# Side-chain substitutions in a minibinder against DNA protection during starvation protein 2

The surface this binder covers is mostly helical, with charged and nonpolar side chains intermixed and a short loop alongside. It belongs to DNA protection during starvation protein 2 from Fusobacteriaceae, and the 75-residue minibinder meets it with four strands and their connecting loops. All structures and outcomes here are model predictions, not experimental results.

Target sequence: MKKKQEELIYQMNKFLANLHIFKTIVHNYHWNLKGEHFFTIHPMLDGVMSETDEHIDEVAERILMIGGRPFASLKVYLEHSMLQEIESKPYTGIEAVKGILENFKLLLDEMNVALKMAGDLEDQETADLFTGIGAAYQKHIWMYTAWLTK

Starting binder: QDEFDDYEFTIIPIAKKGKKYKLQLRTKDGYRSIVILADDKKGEFYYLRFGERKKIKKNSKVYKAVKETIKKLNQ

Predicted structure:
């Protein structure tokens, strides 16, 4: 029980780290977007950043509610993230959408680890939080994939 | 005995800089996903947990799997 609870807190913290790195990646695409599709994708990325901020806050606060302590430094976030930071340079809309889509897939896989552990611990409130995040990511993956199809 | 000797898992490379690697260990039961930091020059591999590096034993299943993954990346 204690070891499974500690593992859940670790997986939630790892996901929190990933969200912070993801936010930085989305900022980079947002700032450096060039070319065709600018007017469509640039404002769409505002929505992704806002959603990510909401998830960051919810995950960090849930960690506290279940007796953990959230990671709270850039060094720790970078060390624990499975995501790769990208170079600051111009990106096309297609490059941005492809990059974000791959990151949504990685994030979905990572949050599912925490979701499965929460379910095993019968922590329905934590499981409900991650179920909601997962549903949002699945919708994004479907929409981004549809946009890229050709 | 290493922590993951009794697990089925996959090793997924994340990043490489020279002879240093960042990899993911994913258990097939779906309950665990852990960052591994590997210094292939020194032969020292670590699990990264709660900001701390825990050494992976050289005779462990995970050590061998990481070594094999690195070898495949260099082919």

Each mutant is made from, and compared with, the working design, meaning the best one so far.

## Val35→Leu

The Val35→Leu substitution is predicted to greatly enhance affinity for the target. In the binder's third strand, both side chains pack against target His80 and Met82. Leucine reaches farther and may fill that space better, which would explain a gain despite some contacts lost elsewhere. This mutant becomes the working design.

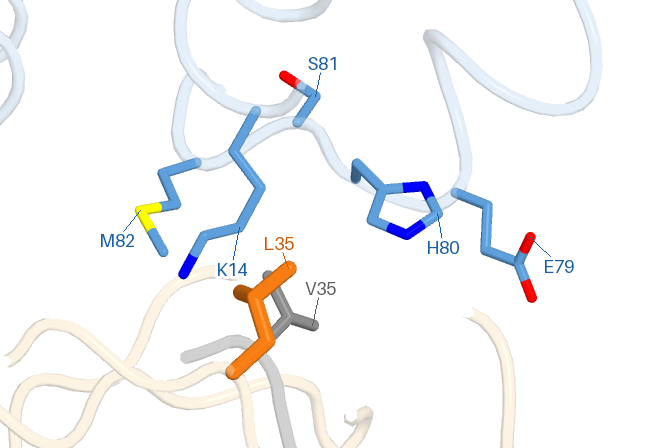
Val35→Leu beside target His80 and Met82, with the old side chain gray, the new one orange and target residues blue. Each close-up shows one of several predicted models, with close polar atoms joined by dashes; some don't hold up in repeat predictions, and the text doesn't count them.

## Arg32→Leu

If the binder undergoes Arg32→Leu, the complex is expected to form much less readily. The third-strand arginine makes a salt bridge with target Glu7, and the mutant has no reliable binding pose. Leucine cannot pair with a carboxylate, a likely reason for the loss. Arg32 stays.

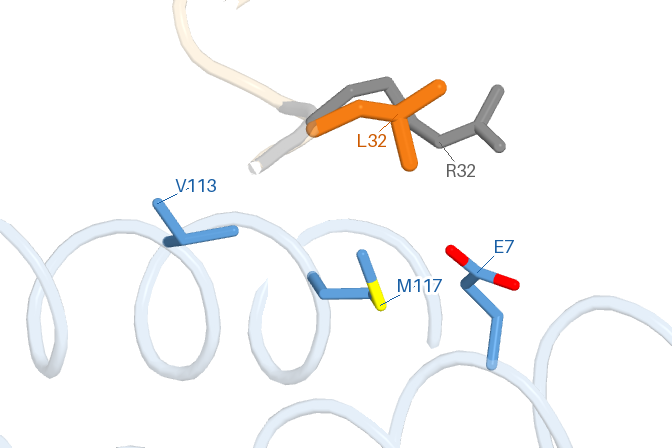
Arg32→Leu with target Glu7, Val113 and Met117.

## Ile14→Phe and Ala15→Met

With Ile14→Phe and Ala15→Met, predicted affinity is far lower than the working design's. In the first strand, phenylalanine packs on target Met82 as isoleucine does, while methionine only grazes target Leu83 and Gln84. Binder Leu35 loses Met82 and meets target Lys14 instead. The added bulk may shift the binder, though neither substitution can be singled out. Both are dropped.

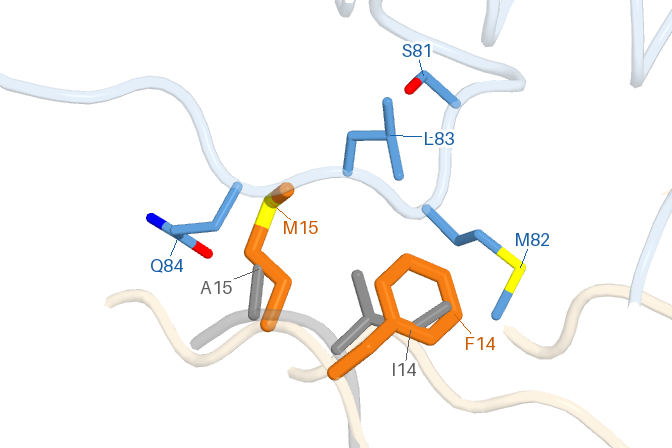
Ile14→Phe and Ala15→Met beside target Ser81 through Gln84.

## Arg32→Lys and Phe50→Trp

Together, Arg32→Lys and Phe50→Trp sharply reduce predicted affinity. Binder Arg32 pairs with target Glu7, and the loop residue Phe50 rests on target Glu6, Glu7 and Tyr10. The mutant cannot be placed with confidence. Lysine keeps the charge but has less reach, and tryptophan needs more room, so either could be responsible. Neither is kept.

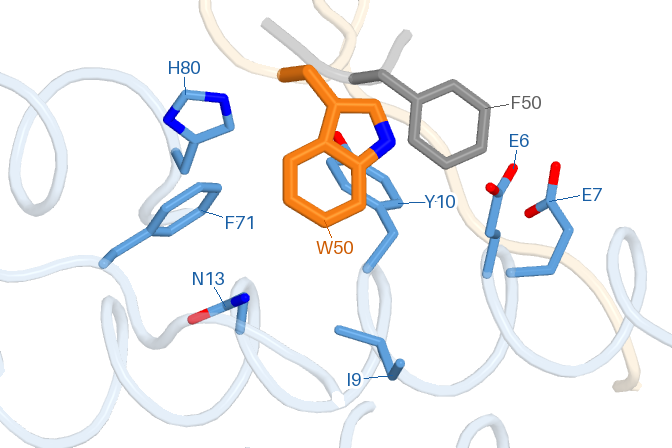
Phe50→Trp with target Glu6, Glu7 and Tyr10.

## Arg26→Tyr and Leu48→Ile

If the binder takes on Arg26→Tyr and Leu48→Ile, the complex is predicted to form more readily. In the second strand, Tyr26 trades arginine's salt bridge to target Glu110 for a hydrogen bond, and packs against target Asp109, Glu110 and Val113. In the fourth, Ile48 only brushes the target, giving up leucine's backbone hydrogen bond to target Tyr10 and its packing on Glu79 and His80.

The ring's broader packing may help, but the two substitutions share the credit. Both enter the working design.

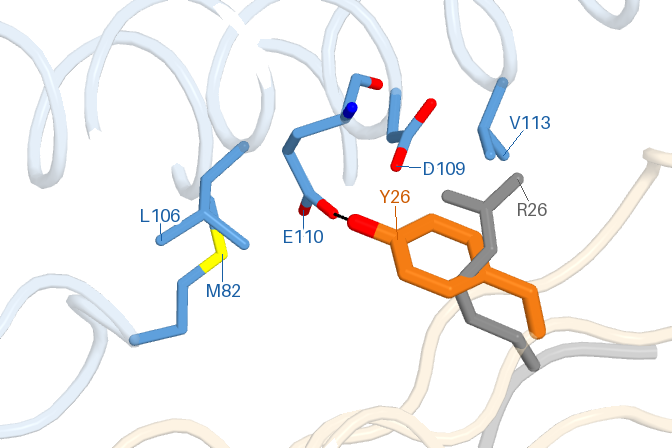
Arg26→Tyr with target Asp109, Glu110 and Val113.

## Asp6→Asn and Tyr26→Arg

The mutant carrying Asp6→Asn and Tyr26→Arg appears to have much lower computed affinity. Binder Asp6 lies in a loop with no steady target contact, whereas Tyr26 sits on target Asp109, Glu110 and Val113. No dependable pose emerges. Position 26 is the more obvious suspect, but this pair cannot establish that, and both are discarded.

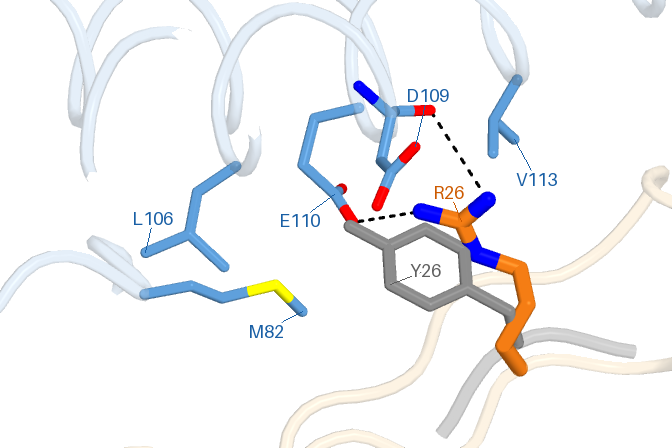
Tyr26→Arg with target Asp109, Glu110 and Val113.

## Ile12→Lys and Ile48→Leu

The Ile12→Lys and Ile48→Leu substitutions greatly reduce modelled affinity. In the first strand, Lys12 turns glancing contacts into packing on target Leu106 and a salt bridge with Asp109. Binder Leu48 regains its backbone hydrogen bond to target Tyr10 and packs on His80.

However, binder Lys22 loses its contacts with target Met82, Leu83 and Gln84, gaining a backbone bond to Ser81. That rearrangement may outweigh the local gains. The pair is not retained.

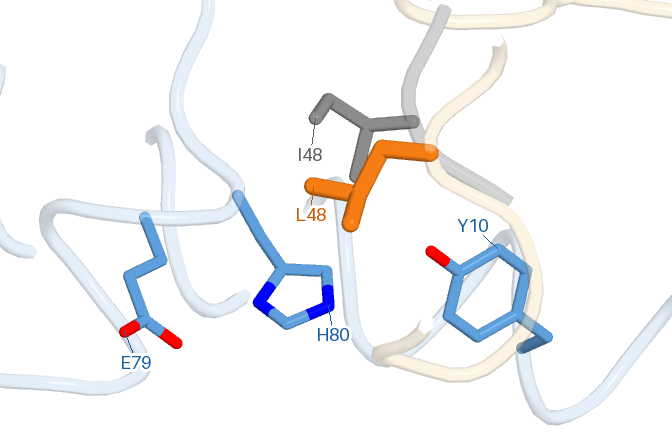
Ile48→Leu with target Tyr10, Glu79 and His80.

## Tyr26→Arg

If the binder undergoes Tyr26→Arg alone, the complex is expected to form far less readily. Tyrosine's packing on the target helix and hydrogen bond to target Glu110 give way to an uncertain pose. This substitution is therefore enough to account for the loss seen alongside Asp6→Asn. Since arginine works here in earlier designs, its effect probably depends on the rest of the binder. Tyr26 stays.

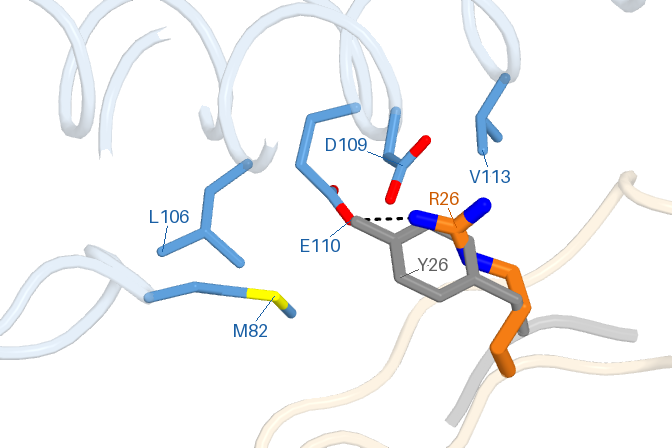
Tyr26→Arg near target Leu106, Asp109, Glu110 and Val113.

## Ile12→Lys and Tyr26→Arg

With Ile12→Lys and Tyr26→Arg, predicted affinity is higher than the working design's. Arg26 now forms a salt bridge with target Asp109, complementing the acidic patch, and packs on Val113. Binder Gln24 also gains a hydrogen bond to Asp109.

Unlike the lightly touching isoleucine, Lys12 has no steady target contact, yet it is the only difference from the previous mutant. The contacts do not explain this rescue, though extra positive charge near an acidic surface might contribute. Both substitutions join the working design.

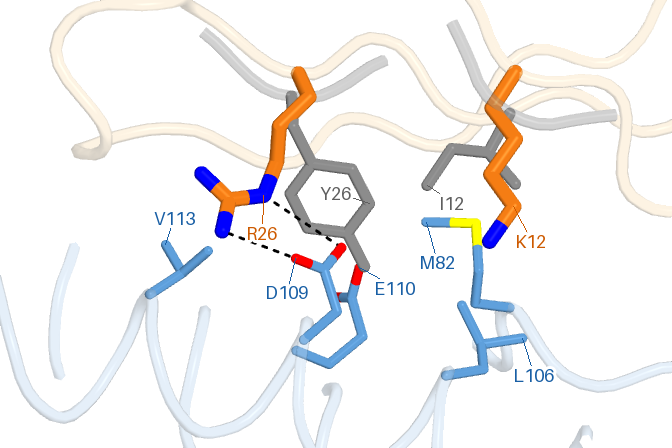
Tyr26→Arg and Ile12→Lys with target Leu106, Asp109, Glu110 and Val113.

## Ala15→Phe

The Ala15→Phe substitution is predicted to be about neutral for affinity. Both side chains pack on target Gln84, and the ring finds no further partner. This first-strand position seems to tolerate bulk without profiting from it, so Ala15 stays.

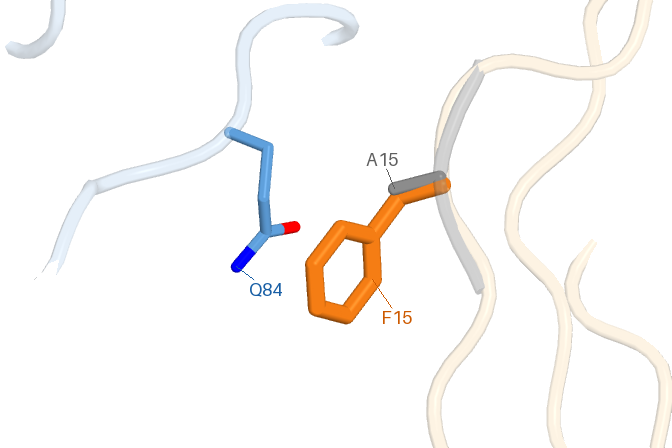
Ala15→Phe beside target Gln84.

## Leu23→Phe and Asp29→Lys

If the binder acquires Leu23→Phe and Asp29→Lys, the modelled complex forms much less readily. Leu23 in the second strand skims target Met82, and Asp29 in the following loop skims target Lys116. Neither replacement holds a contact. Binder Tyr31 also loses target Asp120, and binder Arg49 loses its salt bridge to target Glu7. Repulsion from Lys116 or disturbed packing within the binder could be at work. Both are dropped.

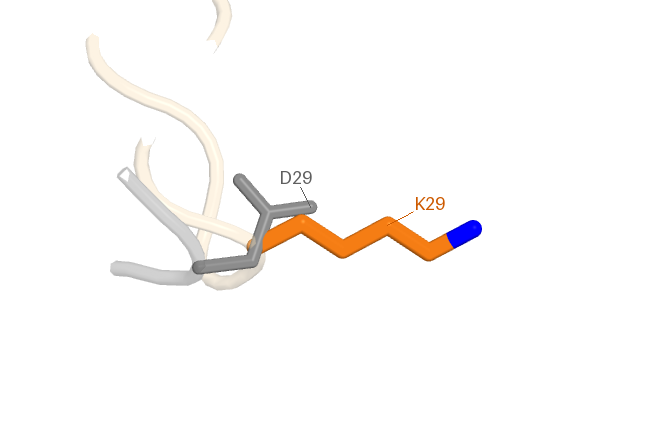
Asp29→Lys, with no target residue close enough to be drawn.

## Asp29→Glu and Tyr31→Phe

The Asp29→Glu and Tyr31→Phe mutant seems to bind far more weakly in the prediction. In the working design, Asp29 just reaches target Lys116, while Tyr31 in the same loop lies across target Lys116, Met117 and Asp120. The mutant has no trustworthy pose. Tyrosine's hydroxyl may suit these charged neighbours, or the longer acid may unsettle the loop. Neither substitution is carried forward.

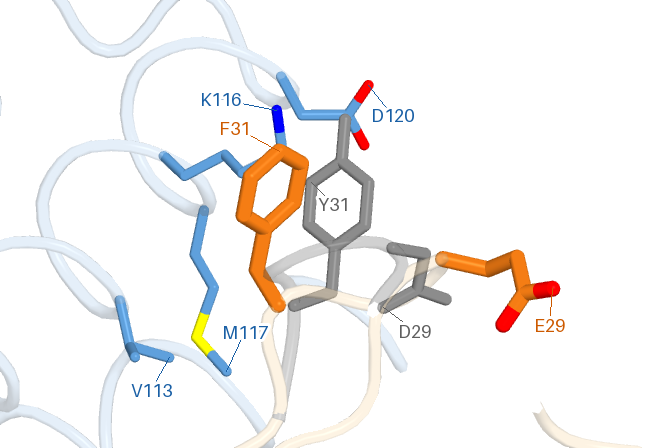
Tyr31→Phe and Asp29→Glu, laid onto the earlier design's pose, with target Lys116, Met117 and Asp120.

## Lys22→Tyr and Leu35→Glu

Combining Lys22→Tyr and Leu35→Glu is predicted to reduce affinity greatly. Second-strand Lys22 hydrogen-bonds to target Gln84 and the backbone of Ser81 and Leu83, while binder Leu35 covers target His80 and Met82. No convincing pose remains. Tyrosine lacks lysine's several hydrogen-bond donors, and glutamate would put charge against methionine, so both are plausible causes. The working design stands.

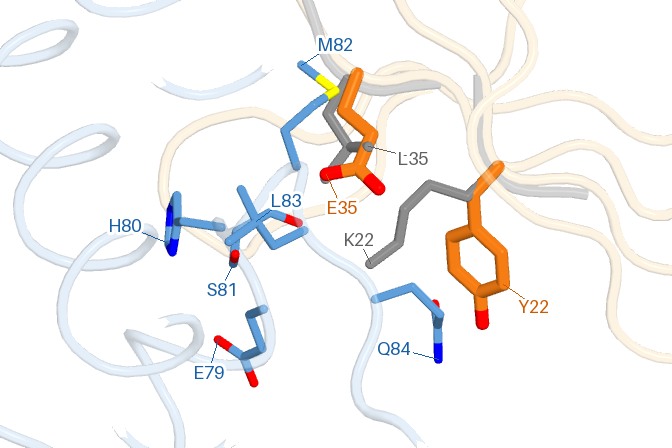
Leu35→Glu and Lys22→Tyr, laid onto the earlier design's pose, with target Glu79 through Gln84.

## Lys22→Arg and Ile48→Val

If the binder undergoes Lys22→Arg and Ile48→Val, the complex is expected to form much less readily. Arg22 keeps the bonds to target Ser81 and Gln84 but misses the Leu83 backbone. The smaller Val48 still grazes target Tyr10 and Glu79, but it and binder Leu35 both lose target His80. These small changes may together loosen the hold on the target loop. Neither is kept.

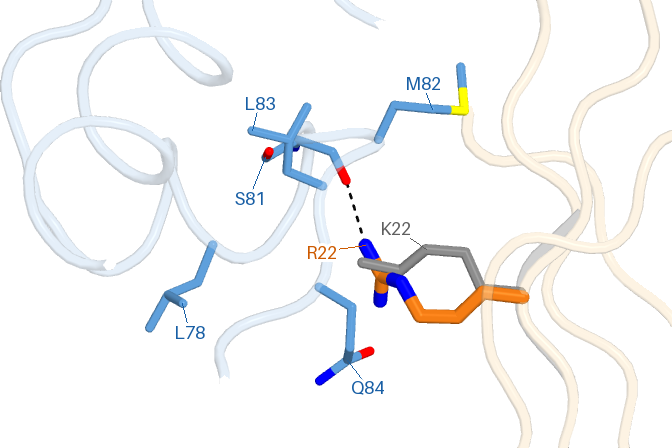
Lys22→Arg with target Ser81, Leu83 and Gln84.

## Ile14→Val and Leu23→Gly

With Ile14→Val and Leu23→Gly, computed affinity is far below the working design's. Binder Ile14 spans target Met82 and Leu106, with Leu23 at the fringe of Met82, and the mutant's placement is unreliable. Valine may be too short to span that gap, and glycine tends to destabilize strands. Both are discarded.

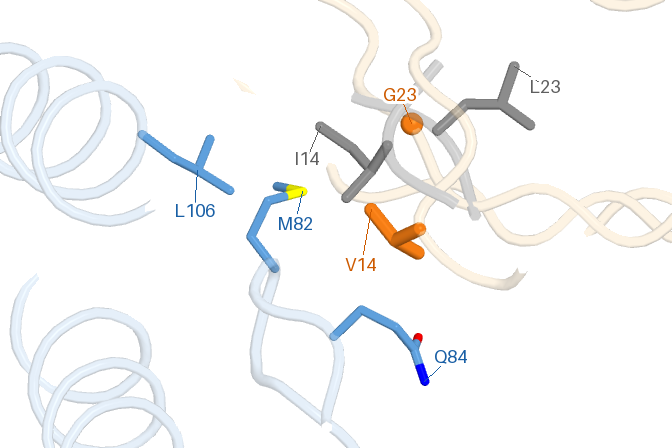
Ile14→Val and Leu23→Gly, laid onto the earlier design's pose, with target Met82, Gln84 and Leu106.

## Arg32→Gln and Ser33→Met

The Arg32→Gln and Ser33→Met substitutions sharply reduce predicted affinity. These third-strand positions supply the salt bridge to target Glu7 and hydrogen bonds to target Lys14 and Glu110, and the mutant finds no credible pose. Glutamine removes the charge, while methionine replaces a small hydroxyl-bearing side chain with a long nonpolar one. Either could explain the loss, and neither is retained.

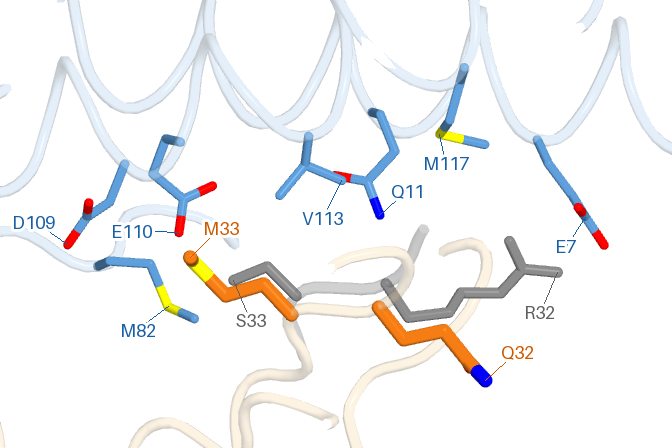
Ser33→Met and Arg32→Gln with target Glu7, Gln11 and Glu110.

## Tyr31→Leu and Ile34→Trp

If the binder takes on Tyr31→Leu and Ile34→Trp, the complex is predicted to form far less readily. Leu31 keeps target Lys116 but loses the ring's contacts with Met117 and Asp120. Third-strand Trp34, like isoleucine, hardly reaches target Met82, and binder Leu35 loses target His80. Reduced coverage of the helix is a reasonable explanation, though tryptophan may also disturb the sheet. Both are dropped.

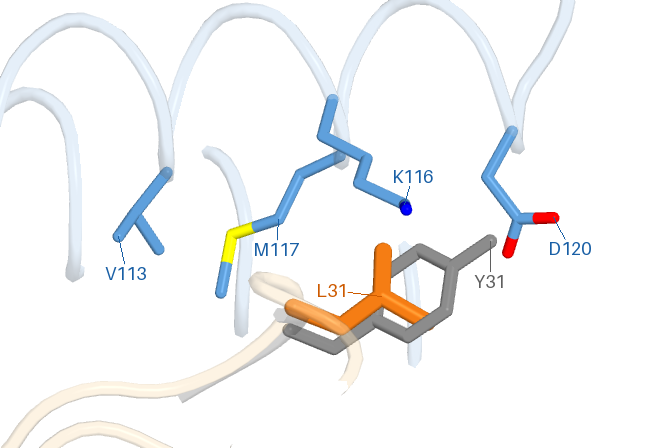
Tyr31→Leu with target Lys116, Met117 and Asp120.

## Asp6→Asn

The Asp6→Asn mutant's predicted affinity appears about the same as the working design's. Neither loop side chain makes steady contact with the target, so the charge here seems to matter little. Asp6 stays.

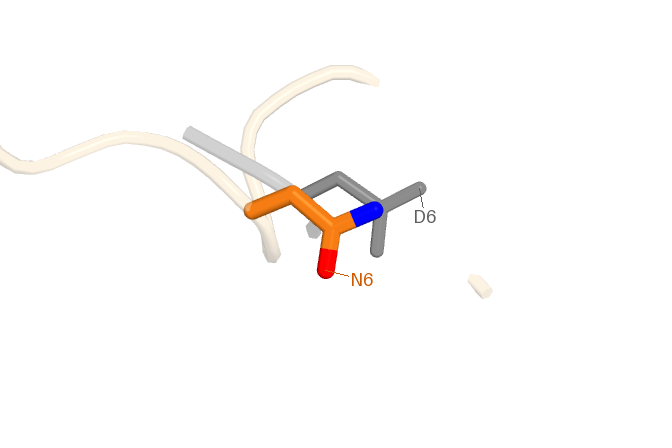
Asp6→Asn, with no target residue close enough to be drawn.

## What this target wants from a binder

The best design carries Ile12→Lys, Val35→Leu and Leu48→Ile, with position 26 back at its original arginine. It has a confidently modelled interface and is predicted to bind far better than the starting binder.

Final binder: QDEFDDYEFTIKPIAKKGKKYKLQLRTKDGYRSILILADDKKGEFYYIRFGERKKIKKNSKVYKAVKETIKKLNQ

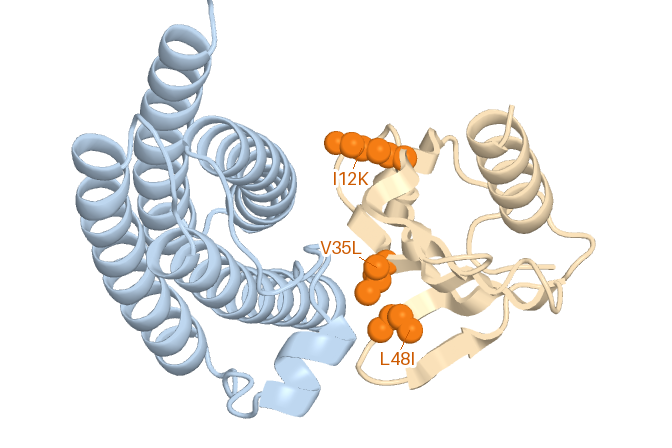
The final complex, with the target pale blue, the binder pale orange and side chains that differ from the start as orange spheres.

The predictions favor medium-sized aliphatic side chains around target Met82. Binder Leu35, which also covers target His80, is the clearest single gain, and Ile14 bridges to target Leu106. Aromatic rings cover the helices, with binder Tyr31 on target Lys116, Met117 and Asp120, and Phe50 on target Glu7 and Tyr10.

For the target's acids, the models favor positive charges and hydrogen-bond donors: binder Arg32 and Arg49 at Glu7, and Arg26, Gln24 and Ser33 at Asp109 and Glu110. With Ile48 present, Arg26 is favored only alongside Lys12. Binder Lys22 secures the target loop through its backbone and Gln84.

The predictions argue most directly against a nonpolar replacement for Arg32. They also discourage charge at binder position 35, resizing Ile14 or Phe50, and replacing Lys22, Tyr31 or Ser33, although that evidence comes from paired substitutions. Extra bulk at position 15 and removing the charge at position 6 bring no predicted benefit.